The target is the UPF0180 protein YkuS from Bacillota: MAKRIAVEDDLKHVQEYLRHNGYEVVPLNASTQLDTCDCCVISGVDKDVMGMQNIDTGAPVISAKGQTVEEVYRAVQERAGT

The starting nanobody, numbered sequentially along its chain: QVQLQESGGGLVQAGGSLRLSCAASGITISRNTMAWYRQTPGKQRERIAIIGRYGLFLYVDSVKGRFTISRDDAKNTMYLQMNSLIPEDTAVYYCNLRVRVGSGYEEFWGRGTQVTVSS

Modelled complex:
């Protein structure tokens, strides 16, 4: 089963890159069913601050701020698998 | 005993503003995920805003840019600032707190506060 990644809408390049690499990508917003997602990608907080954070369901949160799409992809692979 | 109490609801004209409060007792809210939900008759309760740890804020598209969720740790109170209100915002608004317990969570709800937006 493909891993399911919730990504903020304004991160279009991340969304497309993850889809092309075999991930199921869904919108990340307040209505997202986070317990069905393997991780979340957000735009707003430096990755070093976010590296120890999870949302209340245990899903890892990865920040795209200051990262290339390849760096985000590798972070997704590390946190959620392939 | 954990209690969440909403206040600040009421009747307001379209285009107006309201600020909802959710005061918590029996638990410290500062490191927990909290959210605002709303419910209209005949529909399921929907989560419209989330405040997480370390500055994480999420909204549904229908309120993004108009509503702002915030938290005052000193007062142990969460807020929802609601601007540019429209009749479609009419609903009962609920405060929600989730506390991580092992691999899951324990969930607490307020009683709700009615917001009515007239045209």
């Amino acid at each position: 089963m493909a891993k399911r990644i919730a990504v903020e809408d304004d991160l279009k390049h991340v969304q497309e890159y993850l889809r092309h690499n075999g991930y199921e990508v869904v919108p990340l917003n307040a209505s997202t069913q986070l317990d069905t997602c393997d991780c979340c990608v957000i735009s707003g907080v430096d990755k070093d601050v976010m590296g120890m954070q999870n949302i209340d369901t245990g899903a890892p949160v990865i920040s795209a701020k200051g990262q290339t799409v390849e760096e985000v992809y590798r972070a997704v692979q590390e946190r959620a698998g392939t | 005993q954990v209690q969440l109490q909403e206040s600040g609801g009421g009747l307001v004209q379209a285009g107006g503003s309201l600020r909802l409060s959710c005061a918590a007792s029996g638990i410290t809210i500062s490191r927990n995920t909290m959210a605002w939900y709303r419910q209209t008759p005949g529909k399921q309760r929907e989560r419209i805003a989330i405040i997480g740890r370390y500055g994480l804020f999420l909204y549904v598209d229908s309120v993004k840019g108009r509503f702002t969720i915030s938290r005052d740790d000193a007062k142990n109170t969460m807020y929802l600032q609601m601007n540019s209100l429209i009749p479609e915002d009419t609903a009962v608004y609920y405060c929600n707190l989730r506390v991580r317990v092992g691999s899951g969570y324990e969930e607490f709800w307020g009683r709700g506060t009615q917001v009515t937006v007239s045209s």

Nothing here is measured in the lab: every structure is computed, and each effect is judged by how a prediction model scores the interface.

The mutant I50→M/Y54→S/R100→D is less likely to bind, by the model. In the starting binder, I50 of CDR2 rests on target A30, while Y54 of CDR2 and R100 of CDR3 only graze the target. The mutant has no reliable placement, so its contacts cannot be read. An aspartate at 100 might be repelled by nearby target D56, but any of the replacements could be responsible. The starting design remains the parent.

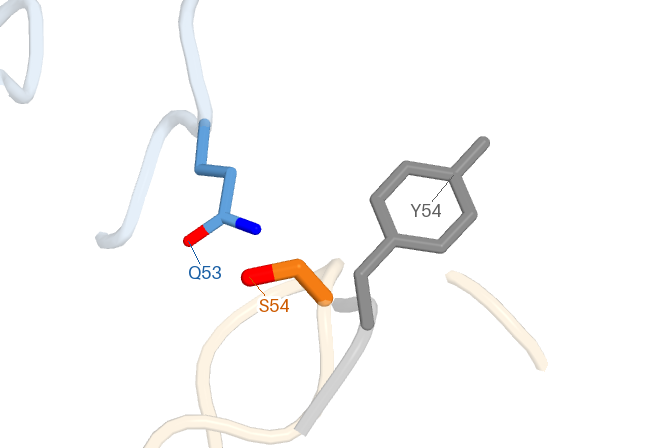
Y54→S near target Q53, with the old side chain in gray, the new one in orange and the target's residues in blue. In every panel, a dashed line is a polar contact in that particular model; the text counts only contacts that most of the models share.

R53→L, in CDR2, leaves predicted affinity about the same. The arginine only brushes target Q53, whereas the leucine lies against M52 and Q53 and hydrogen-bonds to Q53 through its backbone. Binder T33, Y54 and L58 also pick up contacts, while binder R98 stops packing against target D56. The added contacts bring no net benefit, and the replacement is not kept.

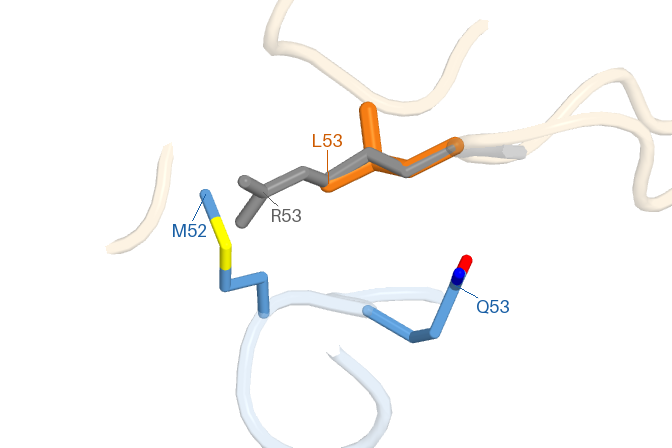
R53→L with target M52 and Q53, the old binder laid onto the new pose.

L56→Y/F57→Q/R100→K is expected to enhance affinity. In CDR2, binder L56 sits on target I42 and I55. The tyrosine keeps I42, reaches helical D48 and M52, and hydrogen-bonds to E8. A ring tipped with a hydroxyl plausibly suits this spot, where hydrophobic side chains lie next to an acid. The pose shifts, bringing binder I50 onto target I55 and binder Y54 onto K47. Position 57 has no lasting contact before or after, and K100 only skims target N54. Y56 is thus the likeliest contributor, though it is not tested alone. This mutant becomes the parent.

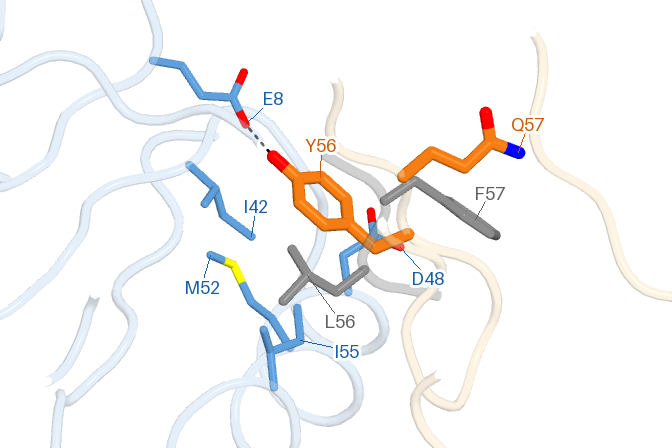
L56→Y and F57→Q with target E8, I42, D48, M52 and I55.

With R53→T/Y56→H/Y59→T, all in CDR2, the score hardly moves. Binder H56 reproduces the tyrosine's hydrogen bond to target E8 and its packing on I42, D48 and M52, suggesting that another polar ring can fill the role. Binder T59 retains the main-chain hydrogen bond to target A30, and T53 makes one to G51, where the arginine packed. A new salt bridge from binder K64 to target D10 yields no overall advantage. The parent stays.

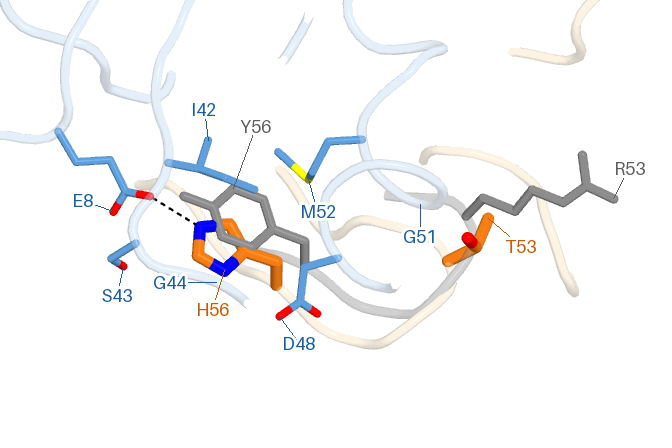
Y56→H and R53→T with target E8, I42, D48, G51 and M52.

L58→P brings a large predicted loss. This CDR2 leucine covers the target loop L28, N29 and A30, and with proline the model cannot settle on a complex. Proline has less reach, lacks a backbone NH and restricts the chain. It probably both removes the packing and distorts the segment that bonds binder Y59 to target A30.

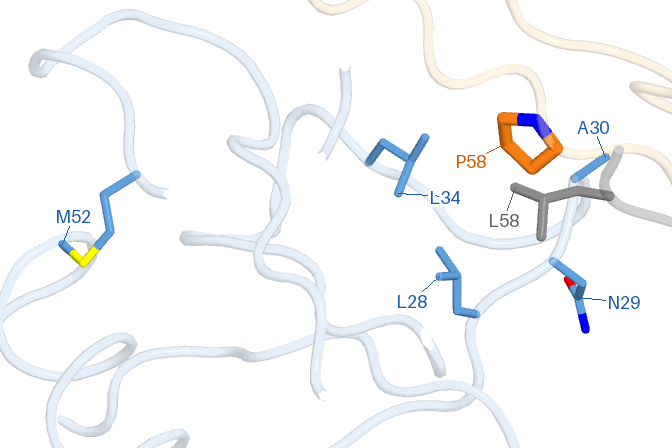
L58→P with target L28, N29, A30, L34 and M52.

T33→N/R53→L/V101→Q is superior to the parent by the score. In CDR1, binder T33 simply packs on target I55. The asparagine keeps that contact, adds N54 and hydrogen-bonds to the N54 backbone, a job well suited to a short amide. Binder L53 moves from the arginine's contact with target G51 to N54, packing on it and bonding to it through its own main chain. Position 101 in CDR3 stays out of the interface.

Binder Y56 and L58 also extend their packing on the target helix, although the salt bridge from binder R47 to target D56 is among the contacts lost. The grip on N54 may explain the gain, but R53→L alone was neutral in the earlier background, so credit cannot be assigned. All three replacements pass into the new parent.

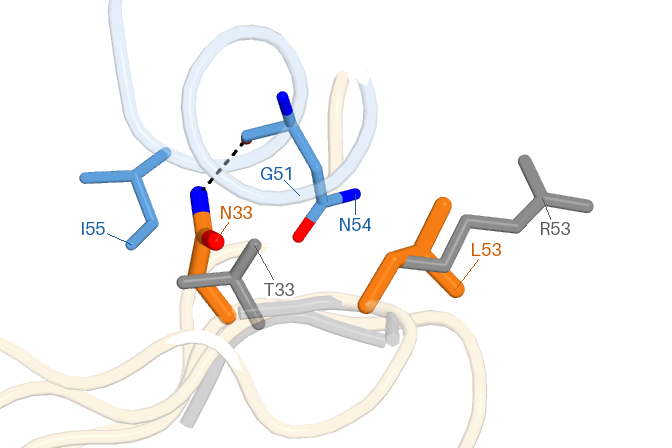
T33→N and R53→L with target G51, N54 and I55.

L53→F/Y59→Q/Y105→I is far less likely to bind, by the model. In the parent, binder L53 holds target N54, Y59 pairs with the A30 backbone, and Y105 of CDR3 makes no stable contact. The mutant gives no trustworthy pose. Phenylalanine may be too bulky beside the helix, but the other replacements cannot be cleared.

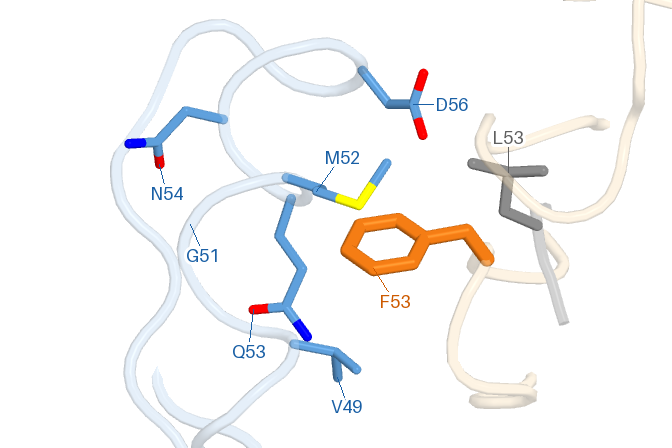
L53→F with target G51, M52, Q53, N54 and D56.

Y54→S on its own is expected to reduce affinity. The binder's tyrosine lies across target K47 and M50. Serine still touches K47 and gains a hydrogen bond to D48, but gives up M50. Neighbouring binder L53 also loses its hold on target N54, and Y56 leaves G51. The broad ring seems to seat CDR2 against the helix, and neither the new hydrogen bond nor a restored salt bridge from binder R47 to target D56 makes up for it.

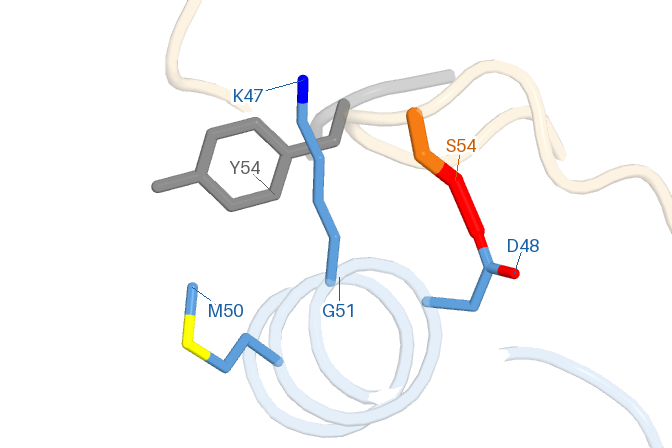
Y54→S with target K47, D48, M50 and G51.

For Y59→F, the model sees essentially no difference. The hydrogen bond to target A30 runs from backbone to backbone, so it survives removal of the hydroxyl, just as it survived threonine. Binder K100 gains some packing on target N54 without evident benefit. The parent keeps its tyrosine.

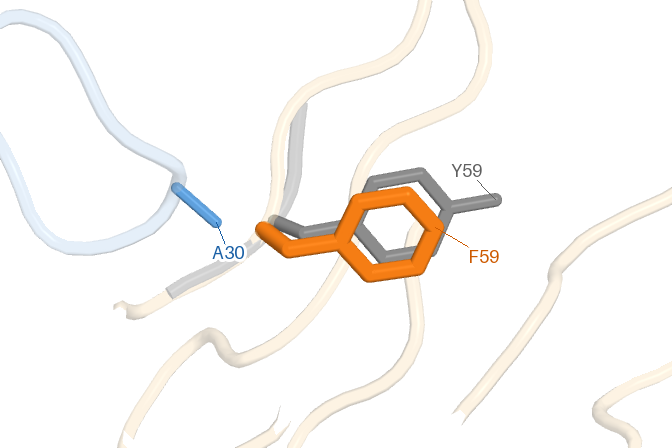
Y59→F with target A30.

N33→I/L53→N/Y59→H gives a predicted loss. Binder I33 still packs on target N54 and I55, but its hydrocarbon side chain cannot hydrogen-bond to the N54 backbone. Binder N53 touches N54 without the leucine's main-chain bond, and Y56 loses target G51 and I55. Since H59 preserves the link to target A30, the missing bonds to N54 are the more plausible cause.

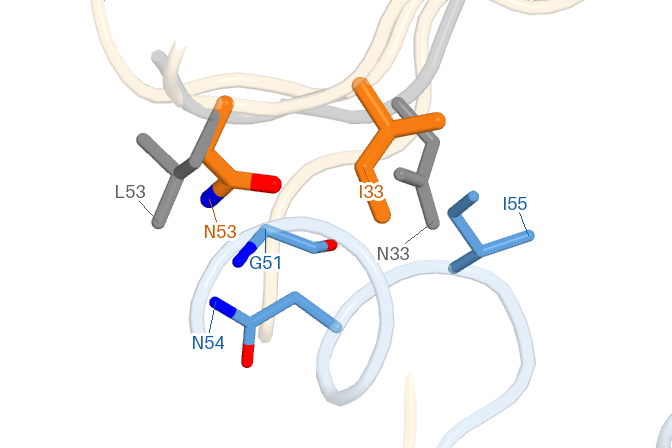
L53→N and N33→I with target G51, N54 and I55.

By the score, L53→K/Y56→W/Y105→D is inferior to the parent. Binder W56 abandons the tyrosine's site, including the bond to target E8, and lies on Q53 and V61 in a shifted pose. Binder K53 only grazes target N54, binder Y54 and L58 lose M50 and M52 respectively, and position 105 remains out of contact. Tryptophan may be too large for a site that accepts tyrosine and histidine, though the weakened contact at 53 could matter too.

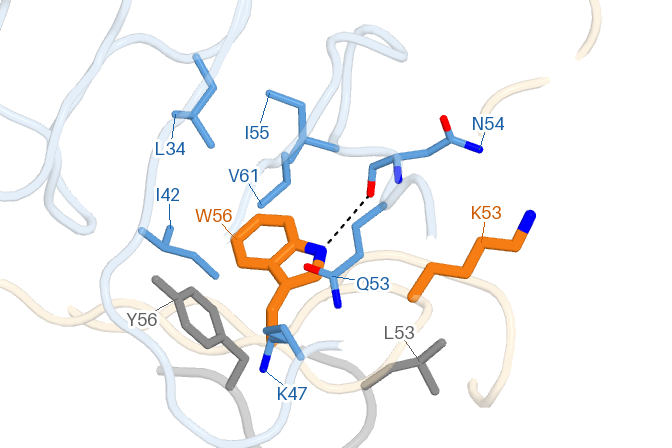
Y56→W and L53→K with target I42, K47, Q53, N54, I55 and V61.

G55→H yields a predicted gain. Neither glycine nor histidine at this CDR2 position touches the target consistently, so the contacts do not explain the result. Sitting between binder Y54 and Y56, the histidine might limit the flexibility of the turn that presents both rings, but that is conjecture. H55 is carried forward in the new parent.

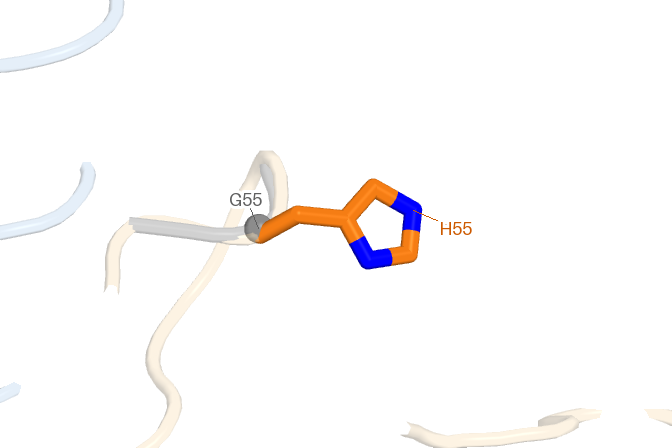
G55→H, with no target residue close enough to be drawn.

N33→E/L53→T/Y59→V is expected to reduce affinity sharply. The parent uses these binder positions for hydrogen bonds to target N54 and A30, and the mutant has no dependable pose. Glutamate is longer than asparagine and cannot donate a hydrogen bond when charged, making it a suspect. Threonine at 53 was tolerated in an earlier combination, but it may not support the present hold on N54.

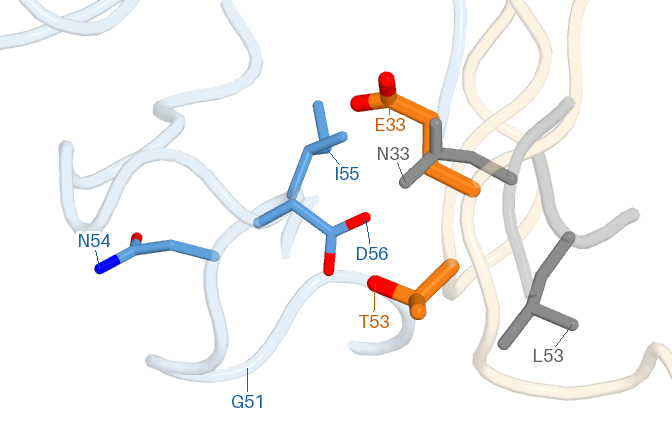
N33→E and L53→T with target G51, N54, I55 and D56.

The model rates N32→D/Y54→F/Y56→T as much less likely to bind. Binder T56 has none of the tyrosine's contacts with target E8, I42 or the helix. The pose shifts, binder F54 moves from target K47 and M50 to Q53, and position 32 in CDR1 loses its faint touch on N54. The backbone bonds from binder R31 and L53 to N54 disappear as well. Threonine is probably too short to anchor position 56, and a salt bridge from binder R98 to target D56 does not rescue the design.

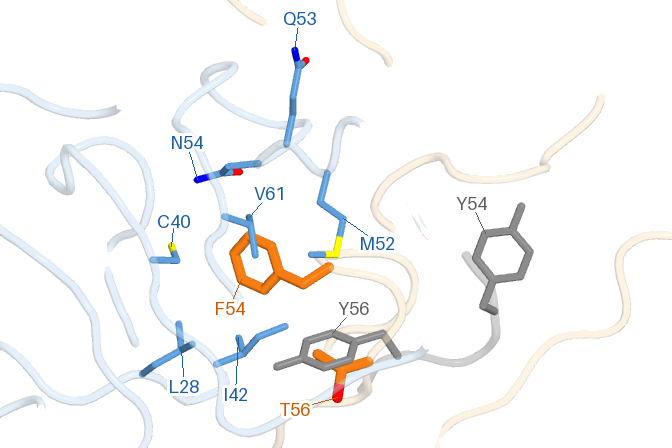
Y56→T and Y54→F with target I42, M52, Q53 and N54.

A large predicted loss follows N33→D/G52→S/Y56→T. Of the tyrosine's partners, binder T56 retains only target M52. Binder D33 bonds to the backbone of target I55 instead of N54, and S52 in CDR2 presses on G51, which the glycine only brushed. Binder R31 and L53 again lose their bonds to N54, while R47 and R98 form salt bridges with target D56. Both mutants carrying T56 fare poorly, which points to the missing ring without isolating it.

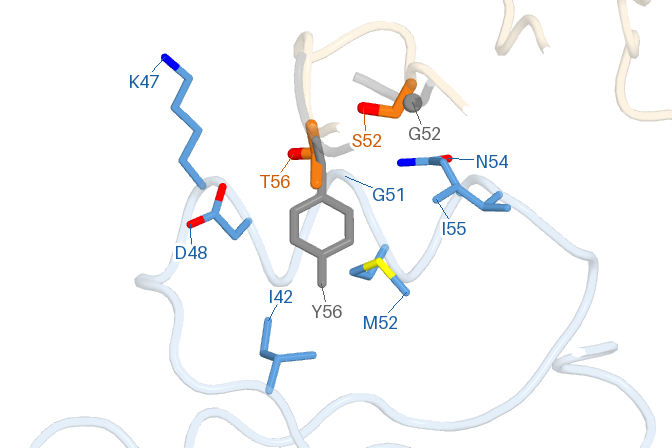
Y56→T and G52→S with target I42, D48, G51, M52, N54 and I55.

G102→R has no appreciable effect on predicted affinity. This CDR3 position makes no persistent contact with either residue, so the added charge apparently finds no partner. The parent is unchanged.

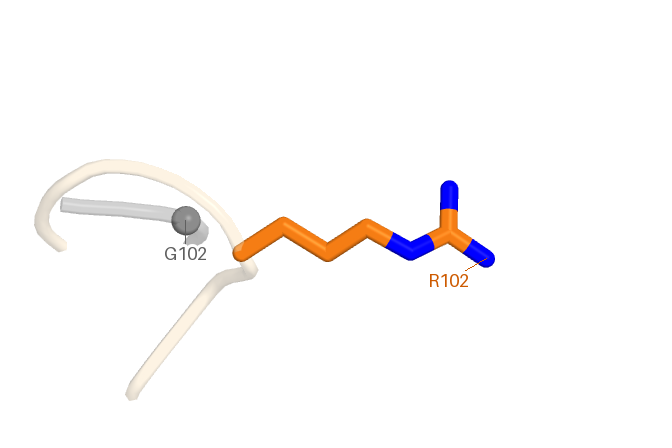
G102→R, with no target residue close enough to be drawn.

N33→V/G52→T/L58→N scores as far inferior, and the model finds no convincing pose. Valine cannot make binder N33's side-chain bond to target N54. Threonine adds bulk where binder G52 lies close to the helix, and asparagine puts a polar amide where binder L58 covers target L28, N29, A30 and M52. Each could hurt, and their effects cannot be separated.

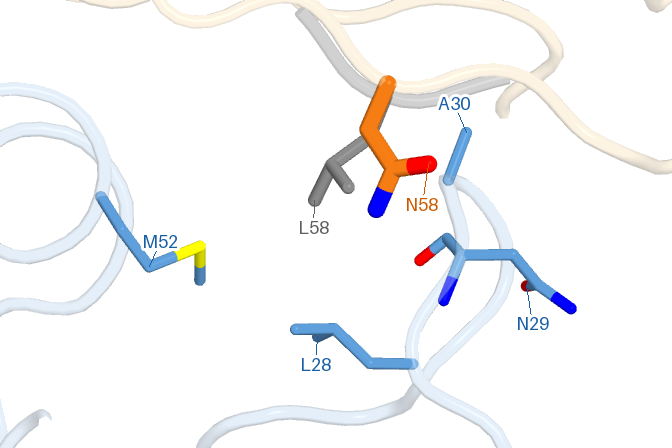
L58→N with target L28, N29, A30 and M52, the mutant laid onto the parent's pose.

The best design overall carries T33→N/R53→L/G55→H/L56→Y/F57→Q/R100→K/V101→Q. It is predicted to bind far better than the start, with a moderately confident interface.

Its sequence: QVQLQESGGGLVQAGGSLRLSCAASGITISRNNMAWYRQTPGKQRERIAIIGLYHYQLYVDSVKGRFTISRDDAKNTMYLQMNSLIPEDTAVYYCNLRVKQGSGYEEFWGRGTQVTVSS

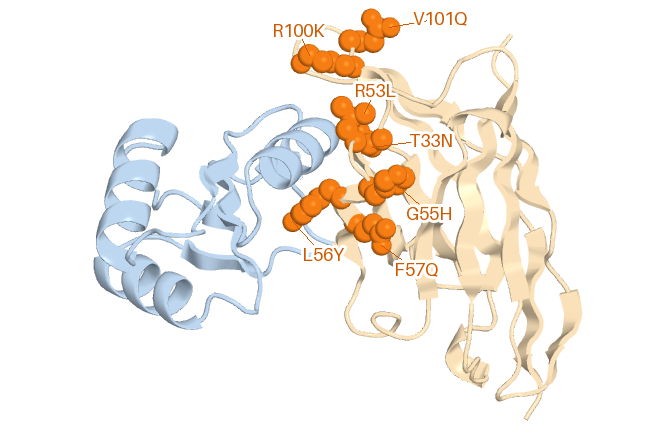
The whole final complex, with the target in pale blue, the binder in pale orange and the side chains that differ from the start as orange spheres.

Against YkuS, the predictions favor an interface carried mainly by CDR2, helped by CDR1 and the framework, with CDR3 contributing little. Binder position 56 does best with a polar ring, tyrosine or apparently histidine, that packs among target I42, D48 and M52 while bonding to E8. Position 54 prefers tyrosine to serine over target K47 and M50, and histidine is favored over glycine at 55 for reasons the contacts leave open. Target N54 is best held by an asparagine at binder 33 and a leucine at 53, along with the backbone of binder R31.

On the target loop around A30, the favored arrangement keeps binder L58, with I50 and V60 packing alongside and R47 bonding to the target backbone. Binder position 59 works through its main chain and accepts phenylalanine as readily as tyrosine. Binder D61 remains near the like-charged target D9, and no mutant tests it.

The predictions argue most directly against proline at binder 58 and serine at 54. From combined replacements, they also caution against threonine or tryptophan at 56, acidic or hydrophobic residues at 33, and a side chain at 52. Salt bridges to target D56 appear in several inferior mutants and do not seem to compensate for losing the ring packing and the hydrogen bonds to N54.